A helical minibinder against an anti-sigma factor antagonist

The starting design was a 93-residue minibinder whose helices lay across a mostly helical face of the anti-sigma factor antagonist from Paenibacillus sp. J2TS4. All structures and binding outcomes described here were computed, and none was measured.

Target sequence: MNPLSSRRFHTQYKETAHRITLYLSGELDLAASSSFRVISERVASRKEKPLVINLNELTYIDSSGIGQLVLLLKCRTEMNADFYVESIPSKIQRLFDMTGLTRFLKPVPPESATIPGGG

Starting design: QDLEELLKGLSPEERRFVRQRLAKEAWKAALSSMPRELLKQFVDSWEKDGAGSRAAKILKKFFKAELENGDFDAVDLEDFDEFDRALAEVLAQ

Predicted complex (target, then binder):
Amino acid sequence: MNPLSSRRFHTQYKETAHRITLYLSGELDLAASSSFRVISERVASRKEKPLVINLNELTYIDSSGIGQLVLLLKCRTEMNADFYVESIPSKIQRLFDMTGLTRFLKPVPPESATIPGGG
Amino acid sequence: QDLEELLKGLSPEERRFVRQRLAKEAWKAALSSMPRELLKQFVDSWEKDGAGSRAAKILKKFFKAELENGDFDAVDLEDFDEFDRALAEVLAQ
């Protein structure tokens, strides 16, 4: 296994009946922007399902990467579609807290209270 | 055809400038045509909390530039370097 390939930005897609999860791994930076934009546009359009961004394996993000997350948030907000973030590593969480973005990056709601509507 | 090819042959200073410009274009895509109500929600959030960190102040500046004048293009490229430095300090700890 090539160590450089393990740090390169990549995504995994998982869809269940209840949600779409996009796992972000590695370094979300300027070099990753075009590949992330492609997949984010595809998942953003799925307004009928909640979209969950899992950051468990994200190791780095810069100003352009944050801009890409804000773009995805904007797109989901415009469509009135659910958007959540989960499994944020502590360093990334501190970065979101420092920027003031945390309140806009909502966690997955508790299971019993979550779904106002399949409508 | 990736970022490394785009930067090939450029001096360190030229590479920094290109990165700044590409970062600005990414943020322009995020803010351009953002509904004014959403822009206002972000700005109001920073106004209430006092935008205590340098990174938060820079983000507030980005969103206000678009909200107030539709003029994100006027944002200084140096702000992206300051923003990235603030982020790097957090991620290094």

In the model, the binder's Trp27 rested on the target's Ile66, Gly67 and Val70. Binder helix 3 placed Leu38 against target Lys74 and Thr77, and Phe42 against Leu73, Leu101 and Phe104. Helix 4 met the target around Thr99, helix 5 ran past its Ser63, Leu95 and Met98, and the first two helices gathered around its Leu30. Each trial edited the working design, meaning the best found so far, which at first was the starting design.

According to the prediction, S53Q made the binder worse at holding the target. Ser53, in a binder loop, had touched the target's Met98 and hydrogen-bonded to its backbone. The longer glutamine kept the contact but not the bond, although that alone did not establish the cause of the decline.

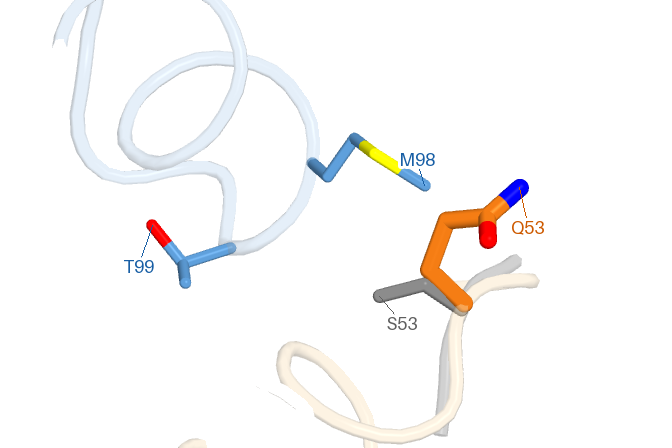
The S53Q edit beside target Met98 and Thr99, with the old side chain gray, the new one orange and target residues blue. These views use one predicted model apiece and draw its polar contacts as dashes; a bond that most other predictions lack is treated as absent in the text.

For the A23E and L38I variant, predicted affinity fell sharply relative to the working design. In binder helix 2, Ala23 had only grazed the target, whereas glutamate reached its Leu30 and brought a negative charge close to its Asp62. In helix 3, Ile38 kept target Thr77 but let go of Lys74, and the binder's Phe42 parted from target Leu73. Charge repulsion, poorer packing or both could have been responsible.

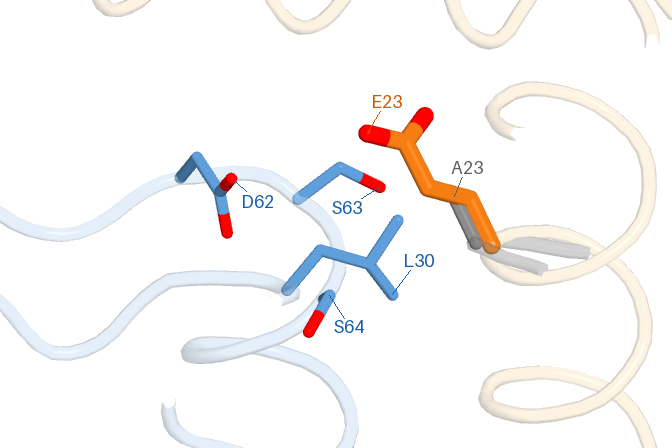
The A23E edit with target Leu30, Asp62, Ser63 and Ser64.

Next came L38E, which was modelled to worsen binding greatly. Glutamate still lay against the target's Lys74, but formed no salt bridge with it and gave up Thr77. The binder's Trp27 also lost target Val70, and its Phe42 lost Leu73. A charged group in place of leucine appeared to unsettle the neighbouring nonpolar contacts, even with an opposite charge nearby.

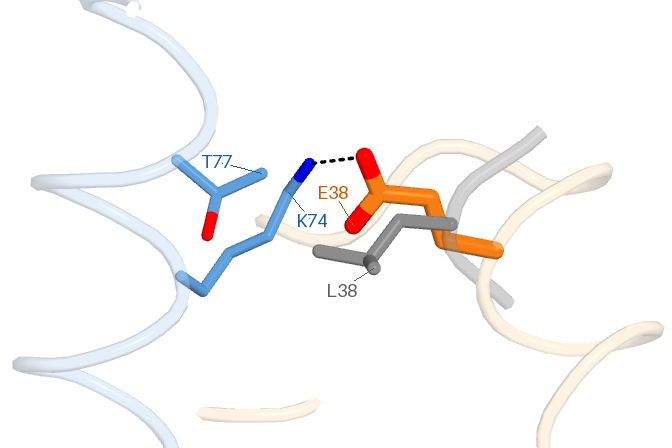
The L38E edit with target Lys74 and Thr77.

The P35N and F42Y variant, built from the working design, was predicted to be the weaker binder. Asn35, in a binder loop, retained proline's contact with target Glu78 and added a backbone hydrogen bond to it. Tyr42 kept only the target's Phe104, losing Leu73 and Leu101. Its hydroxyl probably suited that nonpolar patch poorly, though the two edits were not tested apart.

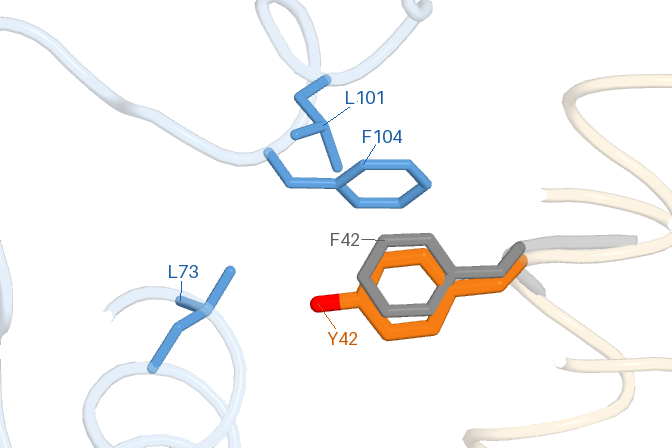
The F42Y edit with target Leu73, Leu101 and Phe104.

The L59F substitution greatly reduced computed affinity for the target. Leu59, in binder helix 4, had sat against target Thr99 and Leu101, and phenylalanine kept both while also reaching Ile66. These contacts did not explain the loss, though the rigid ring may have crowded the space between the proteins.

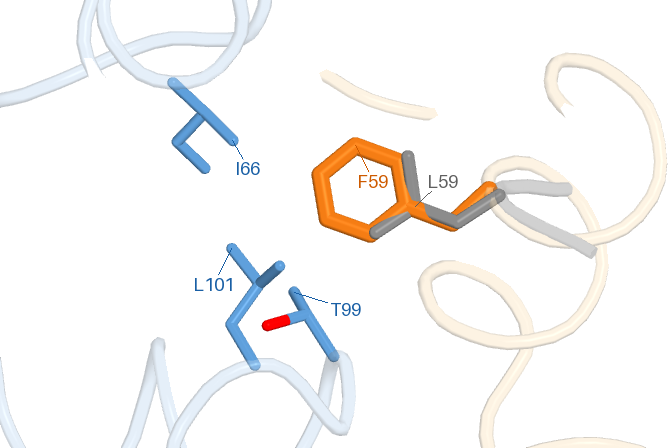
The L59F edit with target Ile66, Thr99 and Leu101.

By the prediction, R19D left the binder less able to hold the target. Arg19, in binder helix 2, had leaned on the target's Leu30, which aspartate scarcely reached. The binder's Leu3 also lost target Ala31. Arginine carries a long hydrocarbon stem beneath its charge, and that stem probably offered the leucine a surface that short, polar aspartate could not.

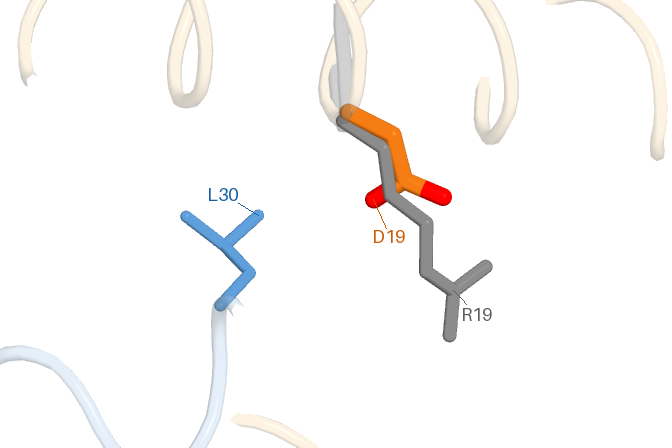
The R19D edit with target Leu30.

With M34I and S45T together, expected affinity dropped far below that of the working design. The binder's loop residue Met34 had rested on target Lys74, while Ser45 in helix 3 had hydrogen-bonded to target Arg103 and touched Phe104. The variant could not be placed reliably on the target, so its contacts offered no explanation. Both edits introduced branching next to the backbone, which may have been hard to accommodate.

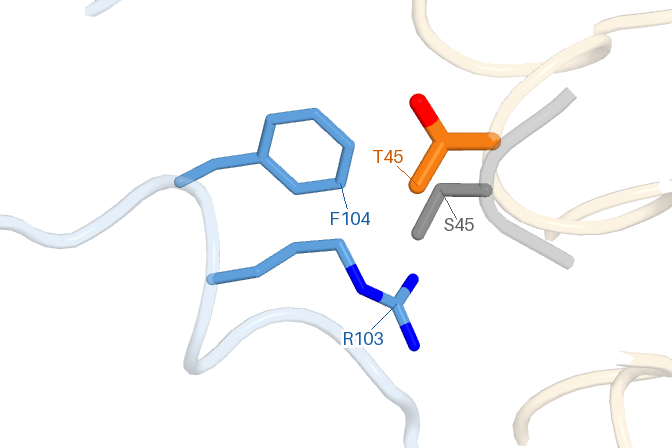
The S45T edit with target Arg103 and Phe104.

Then came W46M, which was predicted to improve binding. Trp46, in binder helix 3, had hydrogen-bonded to the backbone of target Thr99. Methionine gave up that bond and settled against Thr99, Gly100 and Leu101. Elsewhere, the binder's Gln41 met target Phe104, its Asp44 formed a salt bridge with Arg103, and its Ala30 gained a backbone hydrogen bond to Lys74. The slimmer, flexible side chain probably let the helix seat more closely. This variant became the working design.

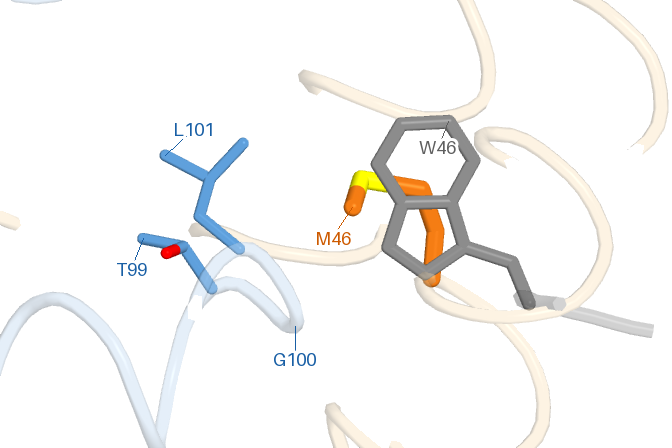
The W46M edit with target Thr99, Gly100 and Leu101.

The A29Y and Q93E variant, built on that design, was computed to be neither stronger nor weaker. In binder helix 2, Tyr29 traded alanine's backbone hydrogen bond to target Lys74 for contact with Leu71, while the adjacent Ala30 lost target Val70. At the binder's tip, Glu93 formed a salt bridge with target Arg94, which glutamine had only brushed. Gains and losses may have cancelled, and neither edit was kept.

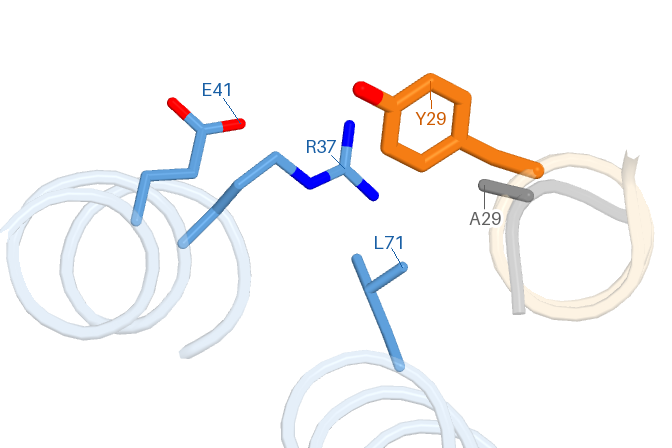
The A29Y edit with target Arg37, Glu41 and Leu71.

The F42I and D49Q substitutions, both in binder helix 3, severely reduced predicted affinity. Like tyrosine before it, Ile42 held target Phe104 but lost Leu73 and Leu101. Gln49 exchanged aspartate's salt bridge with target Arg103 for a hydrogen bond to the backbone of Asp97, and the binder's Asp44 lost its own bridge to Arg103. Nonpolar packing and charge pairing suffered together, so their costs could not be separated.

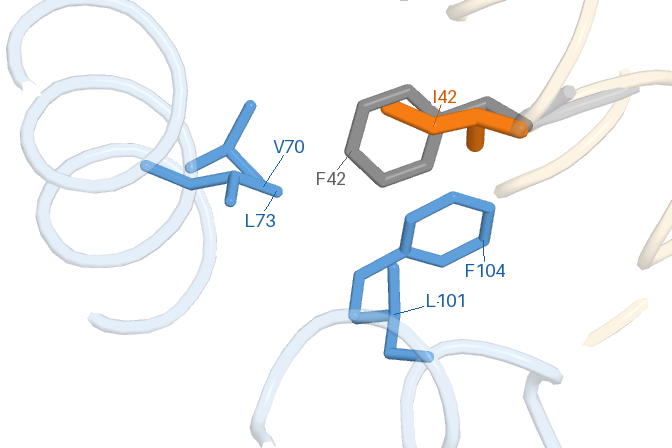
The F42I edit with target Val70, Leu73, Leu101 and Phe104.

According to the model, P35A with A56I made the binder far worse at holding the target. Ala35 replaced proline's packing against target Glu78 with a backbone hydrogen bond. In helix 4, Ile56 kept alanine's contact with target Thr99 and added Gly100. The binder's Ala29, Ala30 and Ser32 all lost backbone hydrogen bonds to target Lys74, which instead met binder Ser33 and Leu38. Removing proline may have loosened the loop, or the bulkier isoleucine may have shifted the binder.

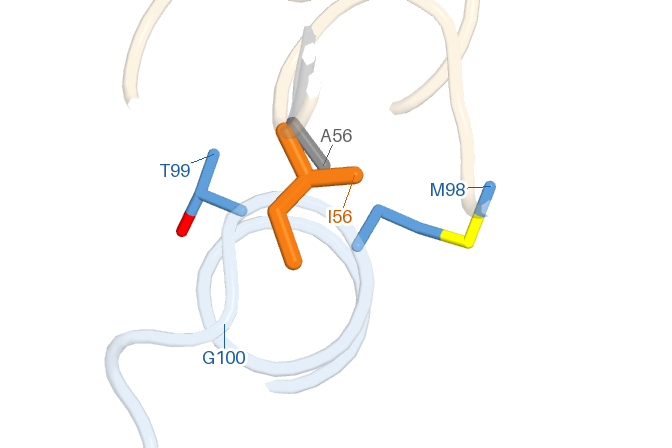
The A56I edit with target Met98, Thr99 and Gly100.

For the D44K and L87Y variant, modelled affinity fell. Lys44 reversed the charge that had paired with target Arg103 and found no lasting partner. In binder helix 5, Tyr87 kept leucine's contacts with target Asp62 and Leu95 but exchanged Ile66 for Ile61, and the binder's Val90 and Leu91 both came away from Leu95. Either the broken salt bridge or the larger ring could have accounted for the decline.

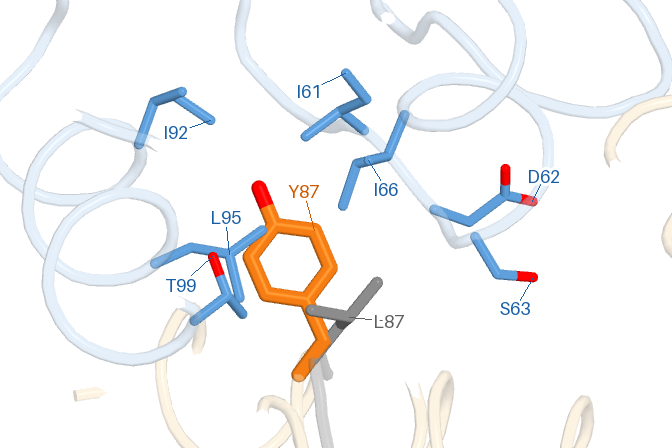
The L87Y edit with target residues including Ile61, Asp62, Ile66 and Leu95.

Another trial paired A26I with V90I, which together improved predicted binding. In binder helix 2, Ala26 had hardly reached the target, whereas isoleucine lay against its Gly67 and Gln68. In helix 5, Ile90 retained valine's contacts with target Arg94, Leu95 and Met98 and added a backbone hydrogen bond to Arg94. The extra nonpolar bulk plausibly filled spare room, though neither edit could be credited alone. Both joined W46M in the working design.

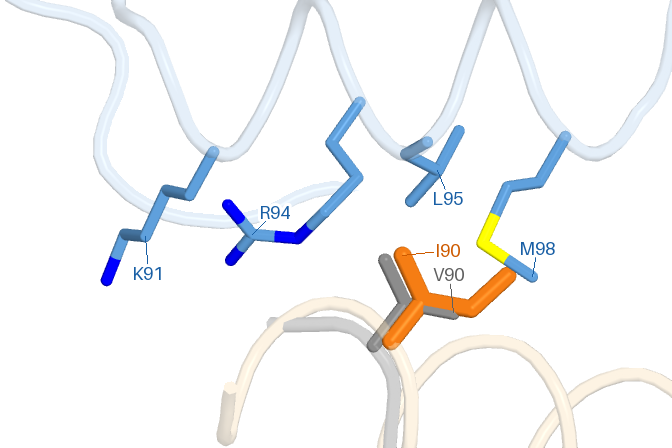
The V90I edit with target Lys91, Arg94, Leu95 and Met98.

Built from this design, the G50A and S53L variant was expected to bind about equally well. Ala50, in binder helix 3, only skimmed the target from Asp97 to Gly100, as glycine had. Leu53 stayed against target Met98 without serine's hydrogen bond, and the binder's Met46 lost target Leu101. The serine bond therefore seemed dispensable here, perhaps because leucine suited the nonpolar methionine better than glutamine had. Neither edit was carried forward.

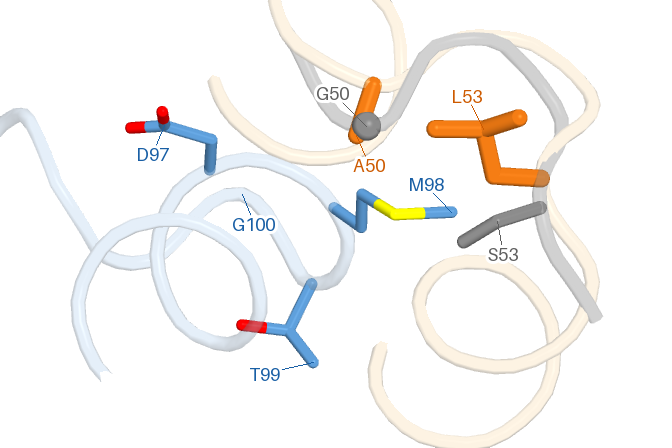
The G50A and S53L edits with target Asp97, Met98, Thr99 and Gly100.

The A30Y substitution lowered computed affinity. Ala30, in binder helix 2, had fitted against target Val70 and Leu71 with a backbone hydrogen bond to Lys74. Of these, tyrosine kept only Leu71, and it took over target Gly67 and Gln68 from the binder's Ile26. Binder Trp27 also lost target Val70. The ring apparently displaced its neighbours, and new contacts around the following loop did not compensate.

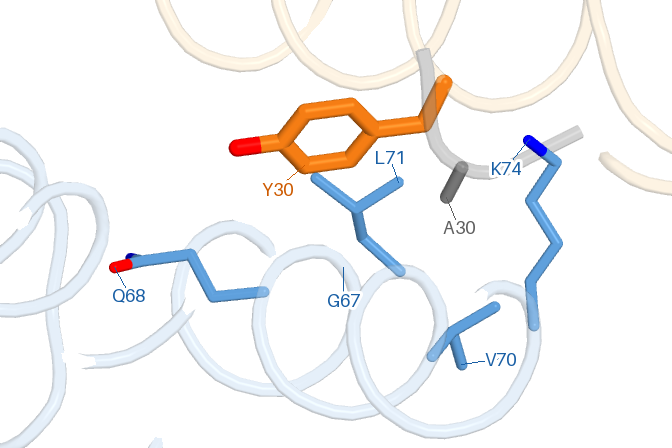
The A30Y edit with target Gly67, Gln68, Val70, Leu71 and Lys74.

In the prediction, A29G with Q41D made the binder no better or worse at holding the target. Gly29 preserved the backbone hydrogen bond to target Lys74, an interaction that needs no binder side chain. In helix 3, Asp41 touched target Phe104 as glutamine had. The unchanged contacts fitted the level outcome, and the edits were not kept.

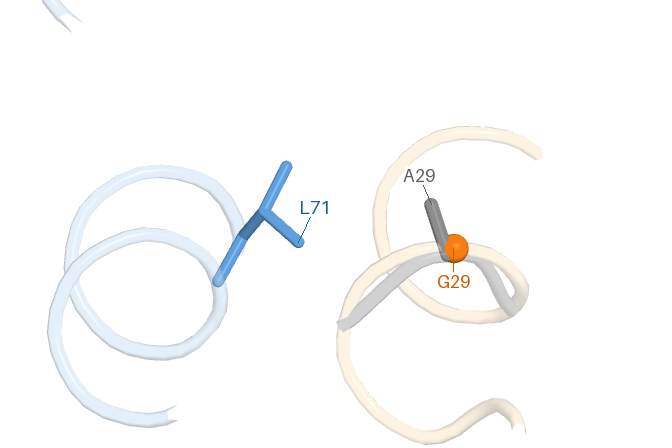
The A29G edit with target Leu71.

The best design overall carried A26I, W46M and V90I. It was predicted to bind far better than the starting design, and its interface was modelled with confidence.

Final design: QDLEELLKGLSPEERRFVRQRLAKEIWKAALSSMPRELLKQFVDSMEKDGAGSRAAKILKKFFKAELENGDFDAVDLEDFDEFDRALAEILAQ

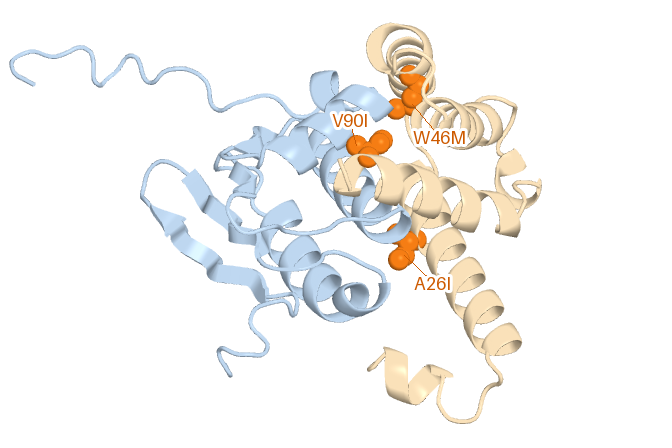
The final complex, with the target pale blue, the binder pale orange and the side chains that differ from the start as orange spheres.

The predictions favored a binder that covered this target's nonpolar face with closely sized side chains. Binder Trp27 lay over target Ile66, Gly67 and Val70, Leu38 met Thr77, and Phe42 spanned Leu73, Leu101 and Phe104, while binder Leu87 and Leu91 gathered at target Leu95. Flexible methionine was preferred to tryptophan at binder position 46, and isoleucines at 26 and 90 were favored as a pair. Around this core, the best design kept the long Arg19 against target Leu30, acidic residues at 44 and 49 facing target Arg103, and backbone hydrogen bonds to target Lys74.

Binder positions 29, 41, 50 and 93 tolerated the paired edits tried there, and position 53 accepted leucine in a pair but not glutamine alone. The predictions disfavored acidic side chains at binder positions 19 and 38 and aromatic rings at 30 and 59. Less certainly, because the edits came in pairs, they also argued against replacing the binder's Pro35 or Phe42, and against placing a like charge near the target's Asp62 or Arg103.